# Substitutions in a minibinder against a TadE-like protein

The target is a TadE-like protein, with the sequence: MVLFFLAALQLGFALHVRNMLIENAVEGARYGARADSTPQLGAARTRELITASLTESYARDVSASVVTEGDAQVVRITVRAPLPILGPFGPSQSLTVSGRAYEEAQ

The starting design is a 65-residue minibinder: NPPSPREIMKRLAIPALIILIKRLERQERLRAAGEYEDDDPDGPFSEEALKSMSLAVIKAALAAL

Here is the predicted structure of the unmutated complex.
């Protein structure tokens, strides 16, 4: 029962962190895709949101890029974060997710 | 009497995991709309891996109850 409880806590925490990183990356991508913004400002917004909702340690590897898809430009905010959790999921494990938003015409 | 570990698992941990799994549906919509990418889909913390492990934990907990 104890190992089972710890497994549930570990998975719950991992899902929560993953959910927050994704939502913040998407929001930052939307921010950076605005006509009055830049991808770098989007990455800064994502770092701010991650620090507010989680901790600064999850905000240390946030980058921005612009990707061409068909005839559109897409702002992409990529987050790489460690998941320092109990057991085999220690600090050497990492999570990488990206938020994307179509760039607005200026 | 404090609640047993079995009752805590049933009342708190399993419902919390179910809610978090349902949030994966939102992430699937974001991915289908092109708003989200999993850059490490084969990793231990990918969308599919976490869903699979969470469902396995839920199944095991229900079998134990």
């Amino acid at each position: 029962m104890v190992l089972f409880f710890l497994a549930a806590l570990q998975l719950g925490f991992a899902l929560h962190v993953r959910n927050m990183l994704i939502e913040n990356a998407v929001e930052g991508a939307r921010y950076g895709a605005r006509a009055d913004s830049t991808p770098q400002l989007g990455a800064a917004r994502t770092r701010e949101l991650i620090t507010a909702s989680l901790t600064e340690s999850y905000a240390r590897d946030v980058s921005a890029s612009v990707v061409t898809e068909g005839d559109a430009q897409v702002v992409r905010i990529t987050v790489r974060a460690p998941l320092p959790i109990l057991g085999p999921f220690g600090p050497s494990q990492s999570l990488t997710v990206s938020g994307r938003a179509y760039e607005e015409a200026q | 009497n404090p609640p047993s570990p079995r009752e805590i698992m049933k009342r708190l941990a399993i419902p919390a995991l179910i809610i978090l799994i349902k949030r994966l549906e939102r992430q699937e919509r974001l991915r289908a709309a092109g708003e989200y990418e999993d850059d490490d889909p084969d990793g231990p913390f990918s969308e599919e891996a976490l869903k699979s492990m969470s469902l396995a934990v839920i199944k095991a907990a229900l079998a134990a109850l």

The target site includes a helical stretch that begins hydrophobic (F4, F5, A8, L11, L15) and grows more polar (H16, R18, N19, E23). Nearby lie strands bearing R76 and residues S94 to R100. The binder has two helices, linked by loops and a short strand.

All structures here, and all verdicts on binding, are computed rather than measured. Each trial modifies the best design so far, called the parent. Substitutions are always in the binder, and their contact partners belong to the target.

## Trial 1: M9→I + D38→P + D39→E

These substitutions fall in the binder's first helix, its strand and the following loop. The starting design cannot be placed reliably on the target, so the original contacts are unknown. The predicted effect is negative. The variant's placement is also uncertain, leaving the result unexplained.

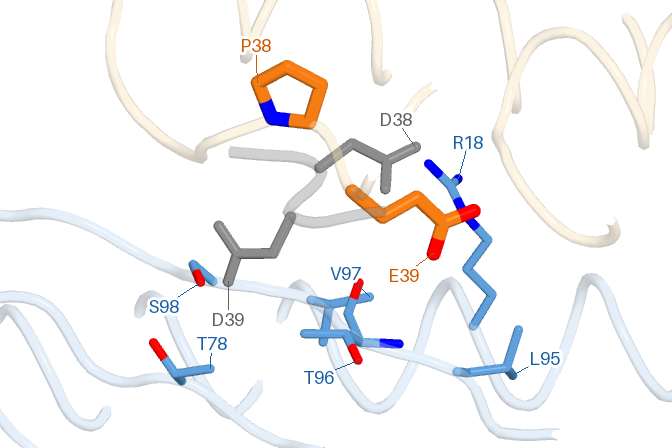
D38→P and D39→E near target R18 and T96, with old side chains gray, new ones orange and target residues blue. Throughout, dashed lines are the polar contacts of just the one model drawn; the text goes by what most predictions agree on, which may be fewer bonds.

## Trial 2: R26→V + L30→I + D39→A

Two first-helix residues and a loop aspartate change, again with no known contacts. The variant is expected to be a stronger binder and becomes the parent. It adopts a defined position, with V26 against target N19, I30 against N19, I22 and E23, and A39 against T96 and V97. Nonpolar packing may help, although no single substitution can take the credit.

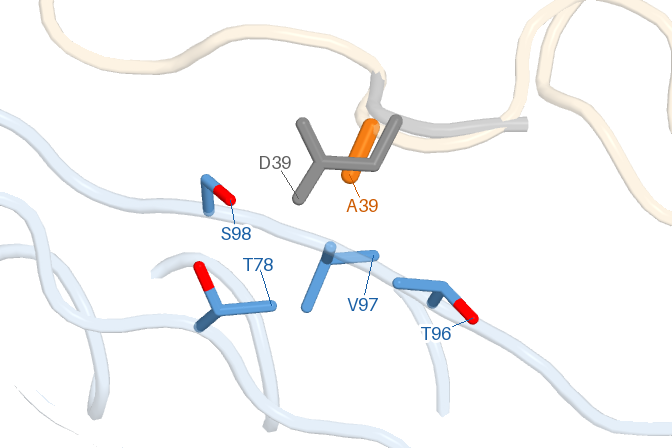
D39→A beside target T96, V97 and S98.

## Trial 3: Y36→F + E37→R

In the binder's strand, Y36 rests on target I22, while E37 forms a salt bridge with R76, pairs with the S98 backbone and touches R100. The predicted effect is strongly negative. No reliable complex emerges, plausibly because the new arginine is repelled by the two target arginines.

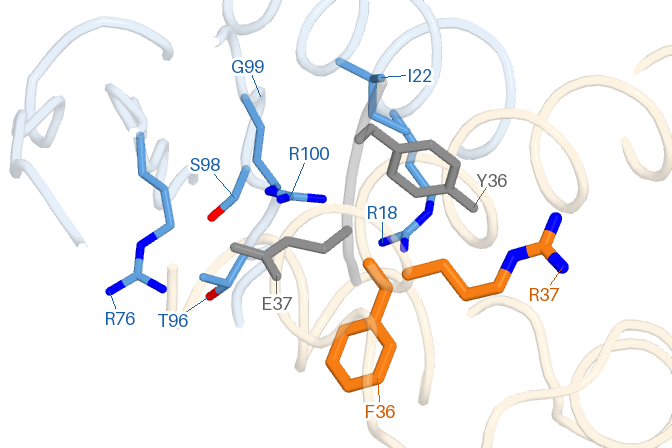
Y36→F and E37→R, overlaid on the parent's pose, near target I22, R76 and R100.

## Trial 4: V57→F

V57, in the second helix, nestles against target A7, A8 and L11. With phenylalanine, the design is expected to be a weaker binder. Its placement becomes uncertain, and the ring is probably too bulky for this close approach between helices.

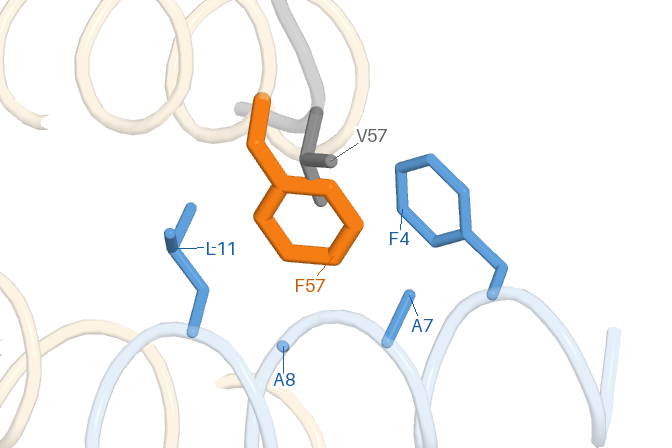
V57→F beside target A7, A8 and L11.

## Trial 5: F45→R + L50→R

Loop residue F45 lies against target L83, I85 and Q93, and its backbone hydrogen-bonds to R18. L50, in the second helix, touches target L15. The pair has a large negative predicted effect. The binder cannot be positioned with confidence, likely reflecting the cost of burying charges against mostly hydrophobic surface.

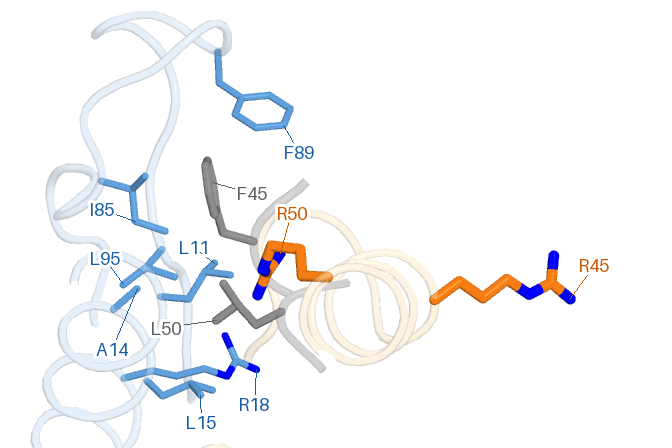
F45→R and L50→R, overlaid on the parent's pose, near target L15, R18 and I85.

## Trial 6: K10→F + A60→W

K10 in the first helix grazes target M1, and A60 in the second sits against F4. A weaker binder is expected, and no dependable arrangement is found. Tryptophan may crowd target F4, though its effect is not isolated.

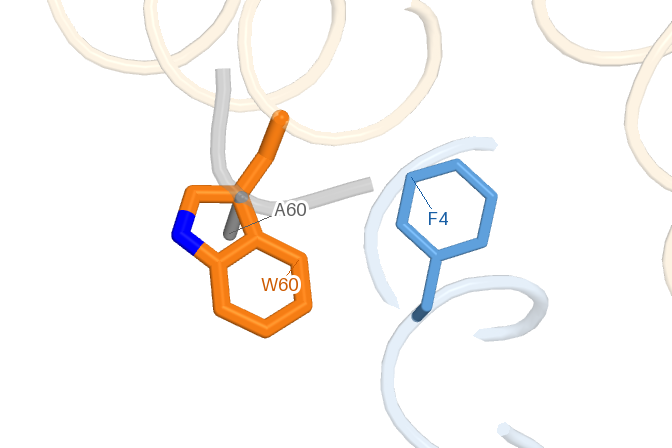
A60→W beside target F4.

## Trial 7: E37→K

Here E37, the partner of target R76, S98 and R100, changes alone. The predicted effect is strongly negative, and the complex loses its definition. Charge reversal beside two arginines is the likely cause, supporting the interpretation of trial 3.

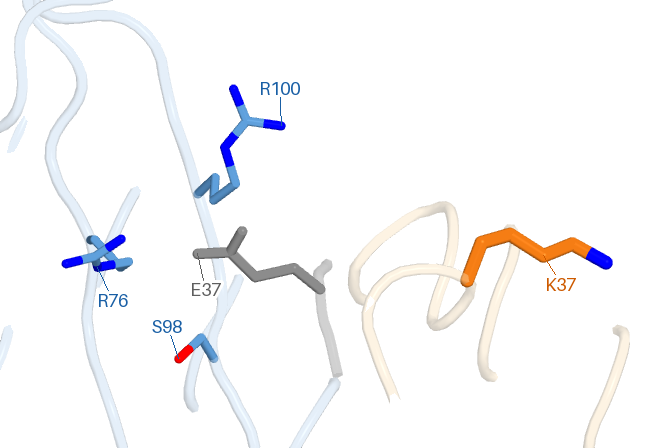
E37→K, overlaid on the parent's pose, near target R76, S98 and R100.

## Trial 8: E37→N + A39→M + L50→W

In the parent, E37 pairs with target R76, A39 touches T96 and V97, and L50 meets L15. This variant is expected to be a weaker binder. Its contacts cannot be assigned, so the lost charge and the added bulk both remain possible causes.

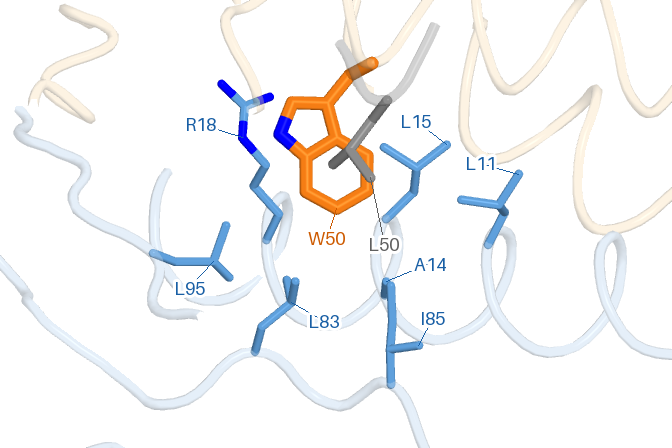
L50→W among target L11, L15 and R18.

## Trial 9: R23→Q

R23, in the first helix, lies along target G12, L15 and H16. The predicted effect is positive, and Q23 is carried forward. Glutamine stays against target L15 and H16 and adds hydrogen bonds with N19, including one involving backbone. A neutral amide, able to donate and accept, seems well matched to that asparagine.

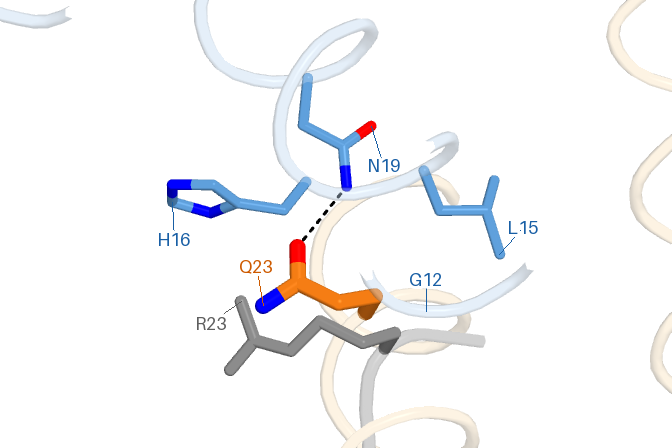
R23→Q beside target L15, H16 and N19.

## Trial 10: L17→F + Q27→D

Both first-helix residues are peripheral, with L17 brushing target A8 and Q27 brushing L15, R18 and N19. The result is expected to be a weaker binder. F17 settles against target A8, while D27 finds no lasting partner. Binder G34 gains a hydrogen bond to target R100, but the first helix loses contacts with target M1, L9 and N19, suggesting an unfavorable shift.

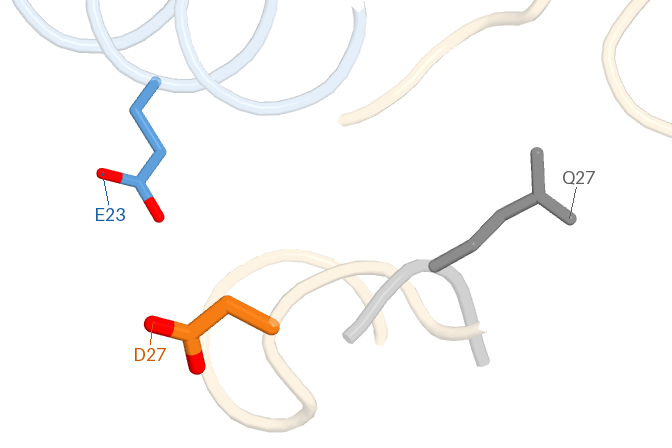
Q27→D near target E23, with the parent overlaid on the variant's pose.

## Trial 11: A39→H

A39, just beyond the binder's strand, touches target T96 and V97. Histidine has a large positive predicted effect and is retained. It keeps both contacts, pairs backbone to backbone with target T96 and hydrogen-bonds to S98, probably extending the pairing between strands. Elsewhere, binder A13 gains contact with target F5, while Y36 loses its contacts with R18 and V97.

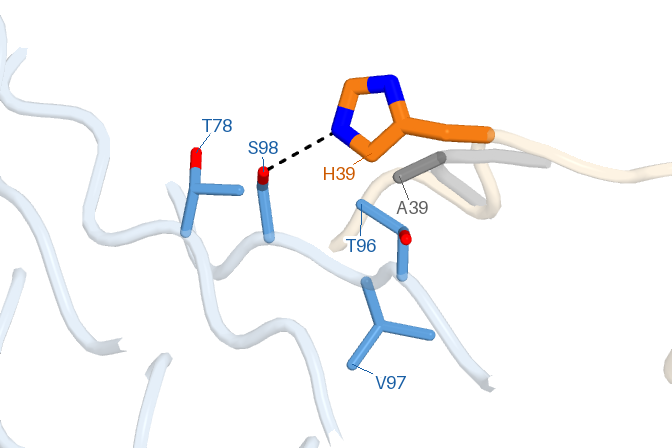
A39→H beside target T96, V97 and S98.

## Trial 12: Q27→Y + E37→Y + A64→G

In this parent, Q27 touches target L15, E37 bridges both R76 and R100, and A64 in the second helix meets F4. A much weaker binder is expected. Y37 moves to target I22, while Y27 and G64 make only glancing contacts. The strand forms different backbone bonds, and binder E35 loses its salt bridge to target R30. The strand appears to slip out of register as its charge pairs disappear.

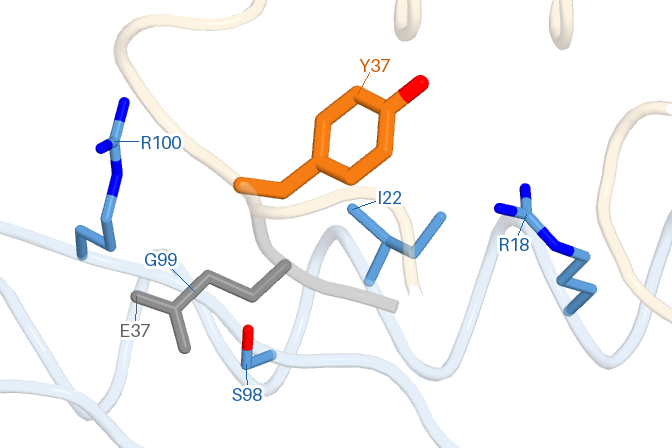
E37→Y near target I22, S98 and R100, with the parent overlaid on the variant's pose.

## Trial 13: A13→T + V26→R

In the first helix, A13 contacts target F5 and V26 contacts N19. The variant is expected to be a stronger binder and becomes the parent. T13 touches target M1. R26, the starting residue restored, lies against target N19 and M20, hydrogen-bonds to H16 and forms a salt bridge with E23. These polar contacts could explain the gain, although T13 may contribute.

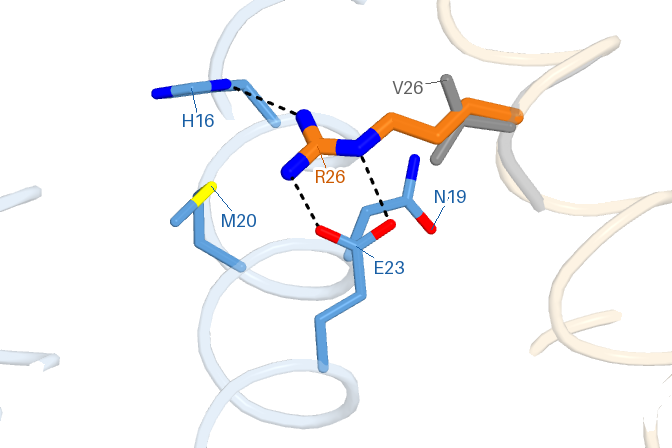
V26→R among target H16, N19, M20 and E23.

## Trial 14: H39→D

H39 hydrogen-bonds to target T96 and S98 and rests against T96 and V97. The predicted effect of aspartate is negative. The hydrogen bonds survive but the V97 contact does not, suggesting that the histidine ring matters for its packing too.

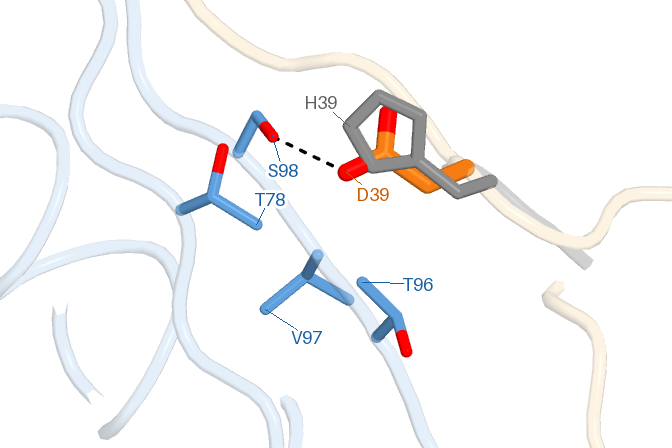
H39→D beside target T96, V97 and S98.

## Trial 15: I30→E + Y36→L + E37→Y

I30 and Y36 both cover target I22, with I30 also touching N19 and E23, while E37 bridges R76 and R100. The design is expected to be a much weaker binder and has no reliable placement. Lost salt bridges and a new acid beside target E23 are both plausible causes.

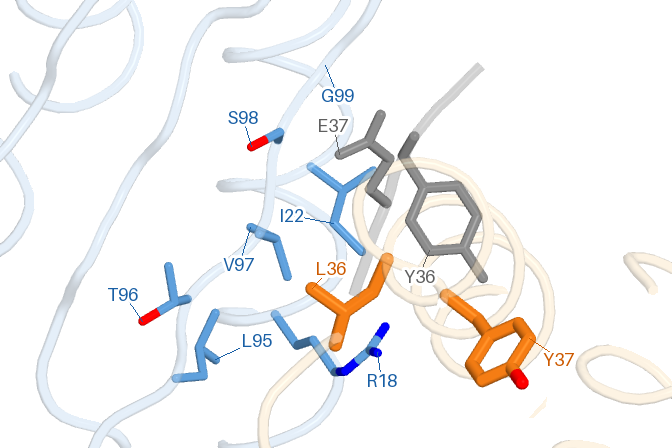
Y36→L and E37→Y, overlaid on the parent's pose, near target R18, I22 and S98.

## Trial 16: D40→T + S54→I + A64→W

Loop residue D40 hydrogen-bonds to the backbone of target T96. In the second helix, S54 skims target L11 and L15, and A64 meets F4. The predicted effect is strongly negative, even though T40 adds contact with target L95, I54 fits against L11 and L15, and W64 reaches M1. Binder E47 also gains a salt bridge to target R18, but F45 loses its bond to that arginine and L50 leaves L15. The larger residues may displace their neighbors, but the contacts do not readily explain so large an effect.

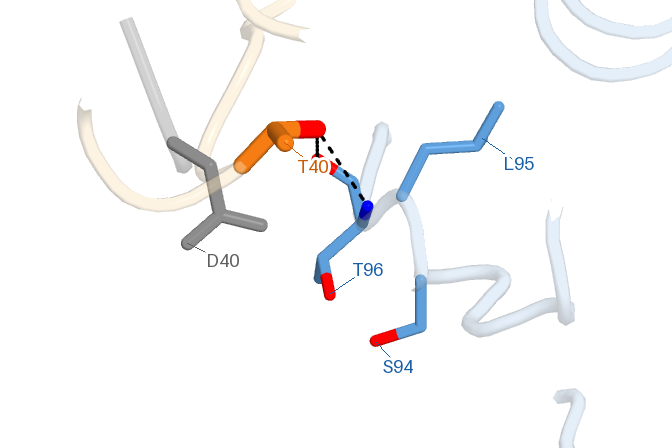
D40→T beside target S94, L95 and T96.

## Trial 17: H39→D + D40→E

Both loop residues hydrogen-bond to the backbone of target T96, and H39 also contacts V97 and S98. A weaker binder is expected. D39 still bonds to target S98 and E40 bonds to T96, but the backbone pairing and V97 contact disappear, which probably loosens the loop.

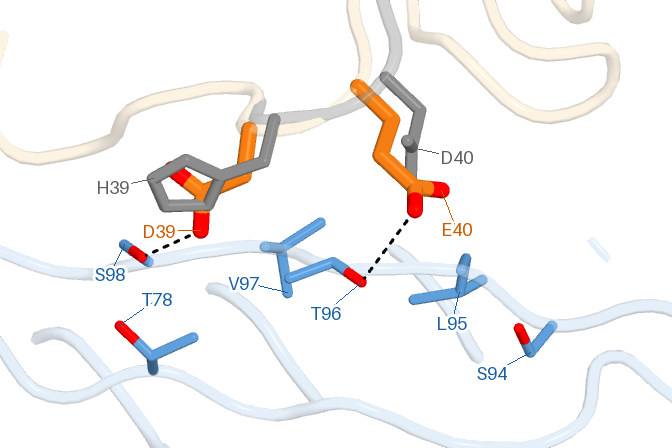
H39→D and D40→E along target S94 to S98.

## Trial 18: K10→M + E37→W

K10 only grazes target M1, whereas E37 bridges R76 and R100, albeit near the like-charged E69. The predicted effect is negative. M10 remains peripheral, and W37 keeps the backbone bond to target S98 while leaning on R76. That packing apparently cannot replace the salt bridges.

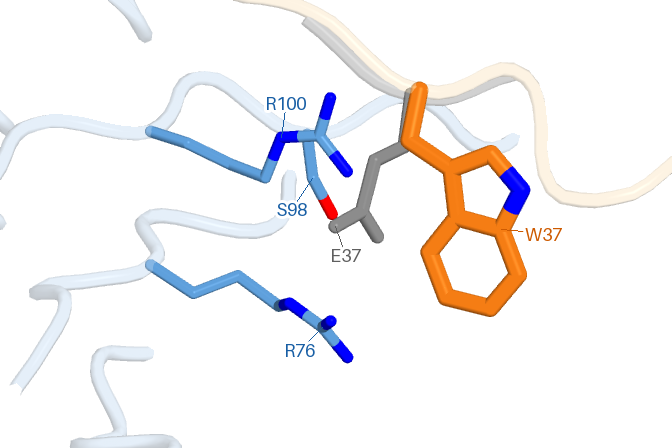
E37→W beside target R76, S98 and R100.

## Trial 19: L12→F + E37→Q + H39→Y

L12 in the first helix touches target F5, E37 engages R76, S98 and R100, and H39 spans T96 to S98. This combination is expected to be a much weaker binder. F12 still meets target F5, but Q37 keeps only the S98 backbone bond and Y39 only its packing against T96. The losses at these two nearby positions probably add up.

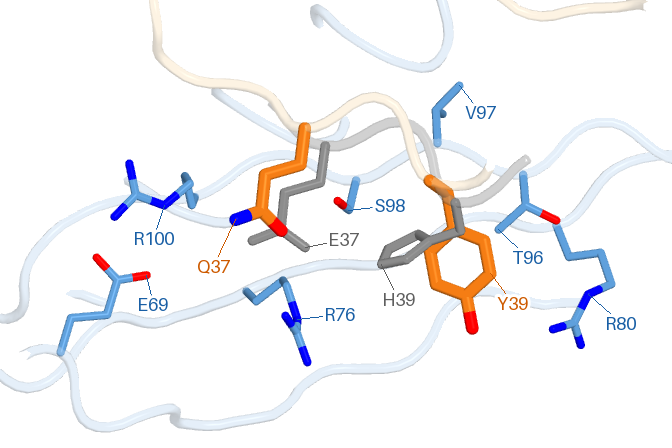
E37→Q and H39→Y near target R76, T96, S98 and R100.

## The design carrying A13→T + R23→Q + L30→I + D39→H

The best design comes from trial 13 and has the sequence: NPPSPREIMKRLTIPALIILIKQLERQERIRAAGEYEDHDPDGPFSEEALKSMSLAVIKAALAAL

It is expected to be a much stronger binder than the starting design, and its interface is modelled with confidence.

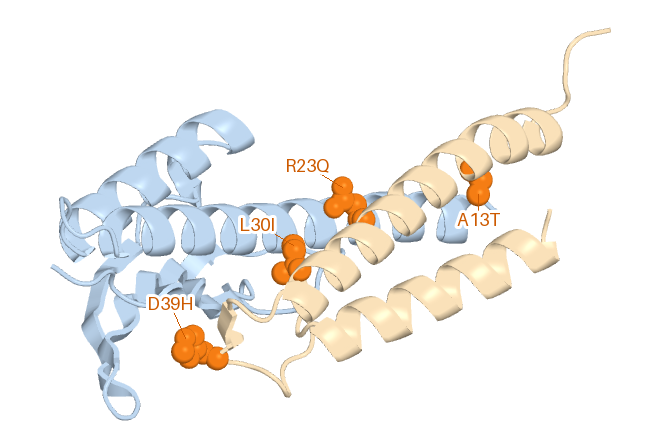
The final complex, with the target pale blue, the binder pale orange and side chains that differ from the start as orange spheres.

Along the target's strands, the predictions favor glutamate at binder position 37, facing R76 and R100, and histidine at 39, combining hydrogen bonds with packing on T96 to S98. Against the polar part of the target helix, they favor glutamine at 23 for N19. Arginine at 26 and isoleucine at 30 also appear suitable, though each was introduced only in combination.

Over the target's hydrophobic surface, the predictions favor keeping binder F45 and L50, with compact side chains at 57, 60 and 64. They argue against removing or reversing the charge at 37, placing charges on the hydrophobic contacts, and adding large aromatic residues to the second helix.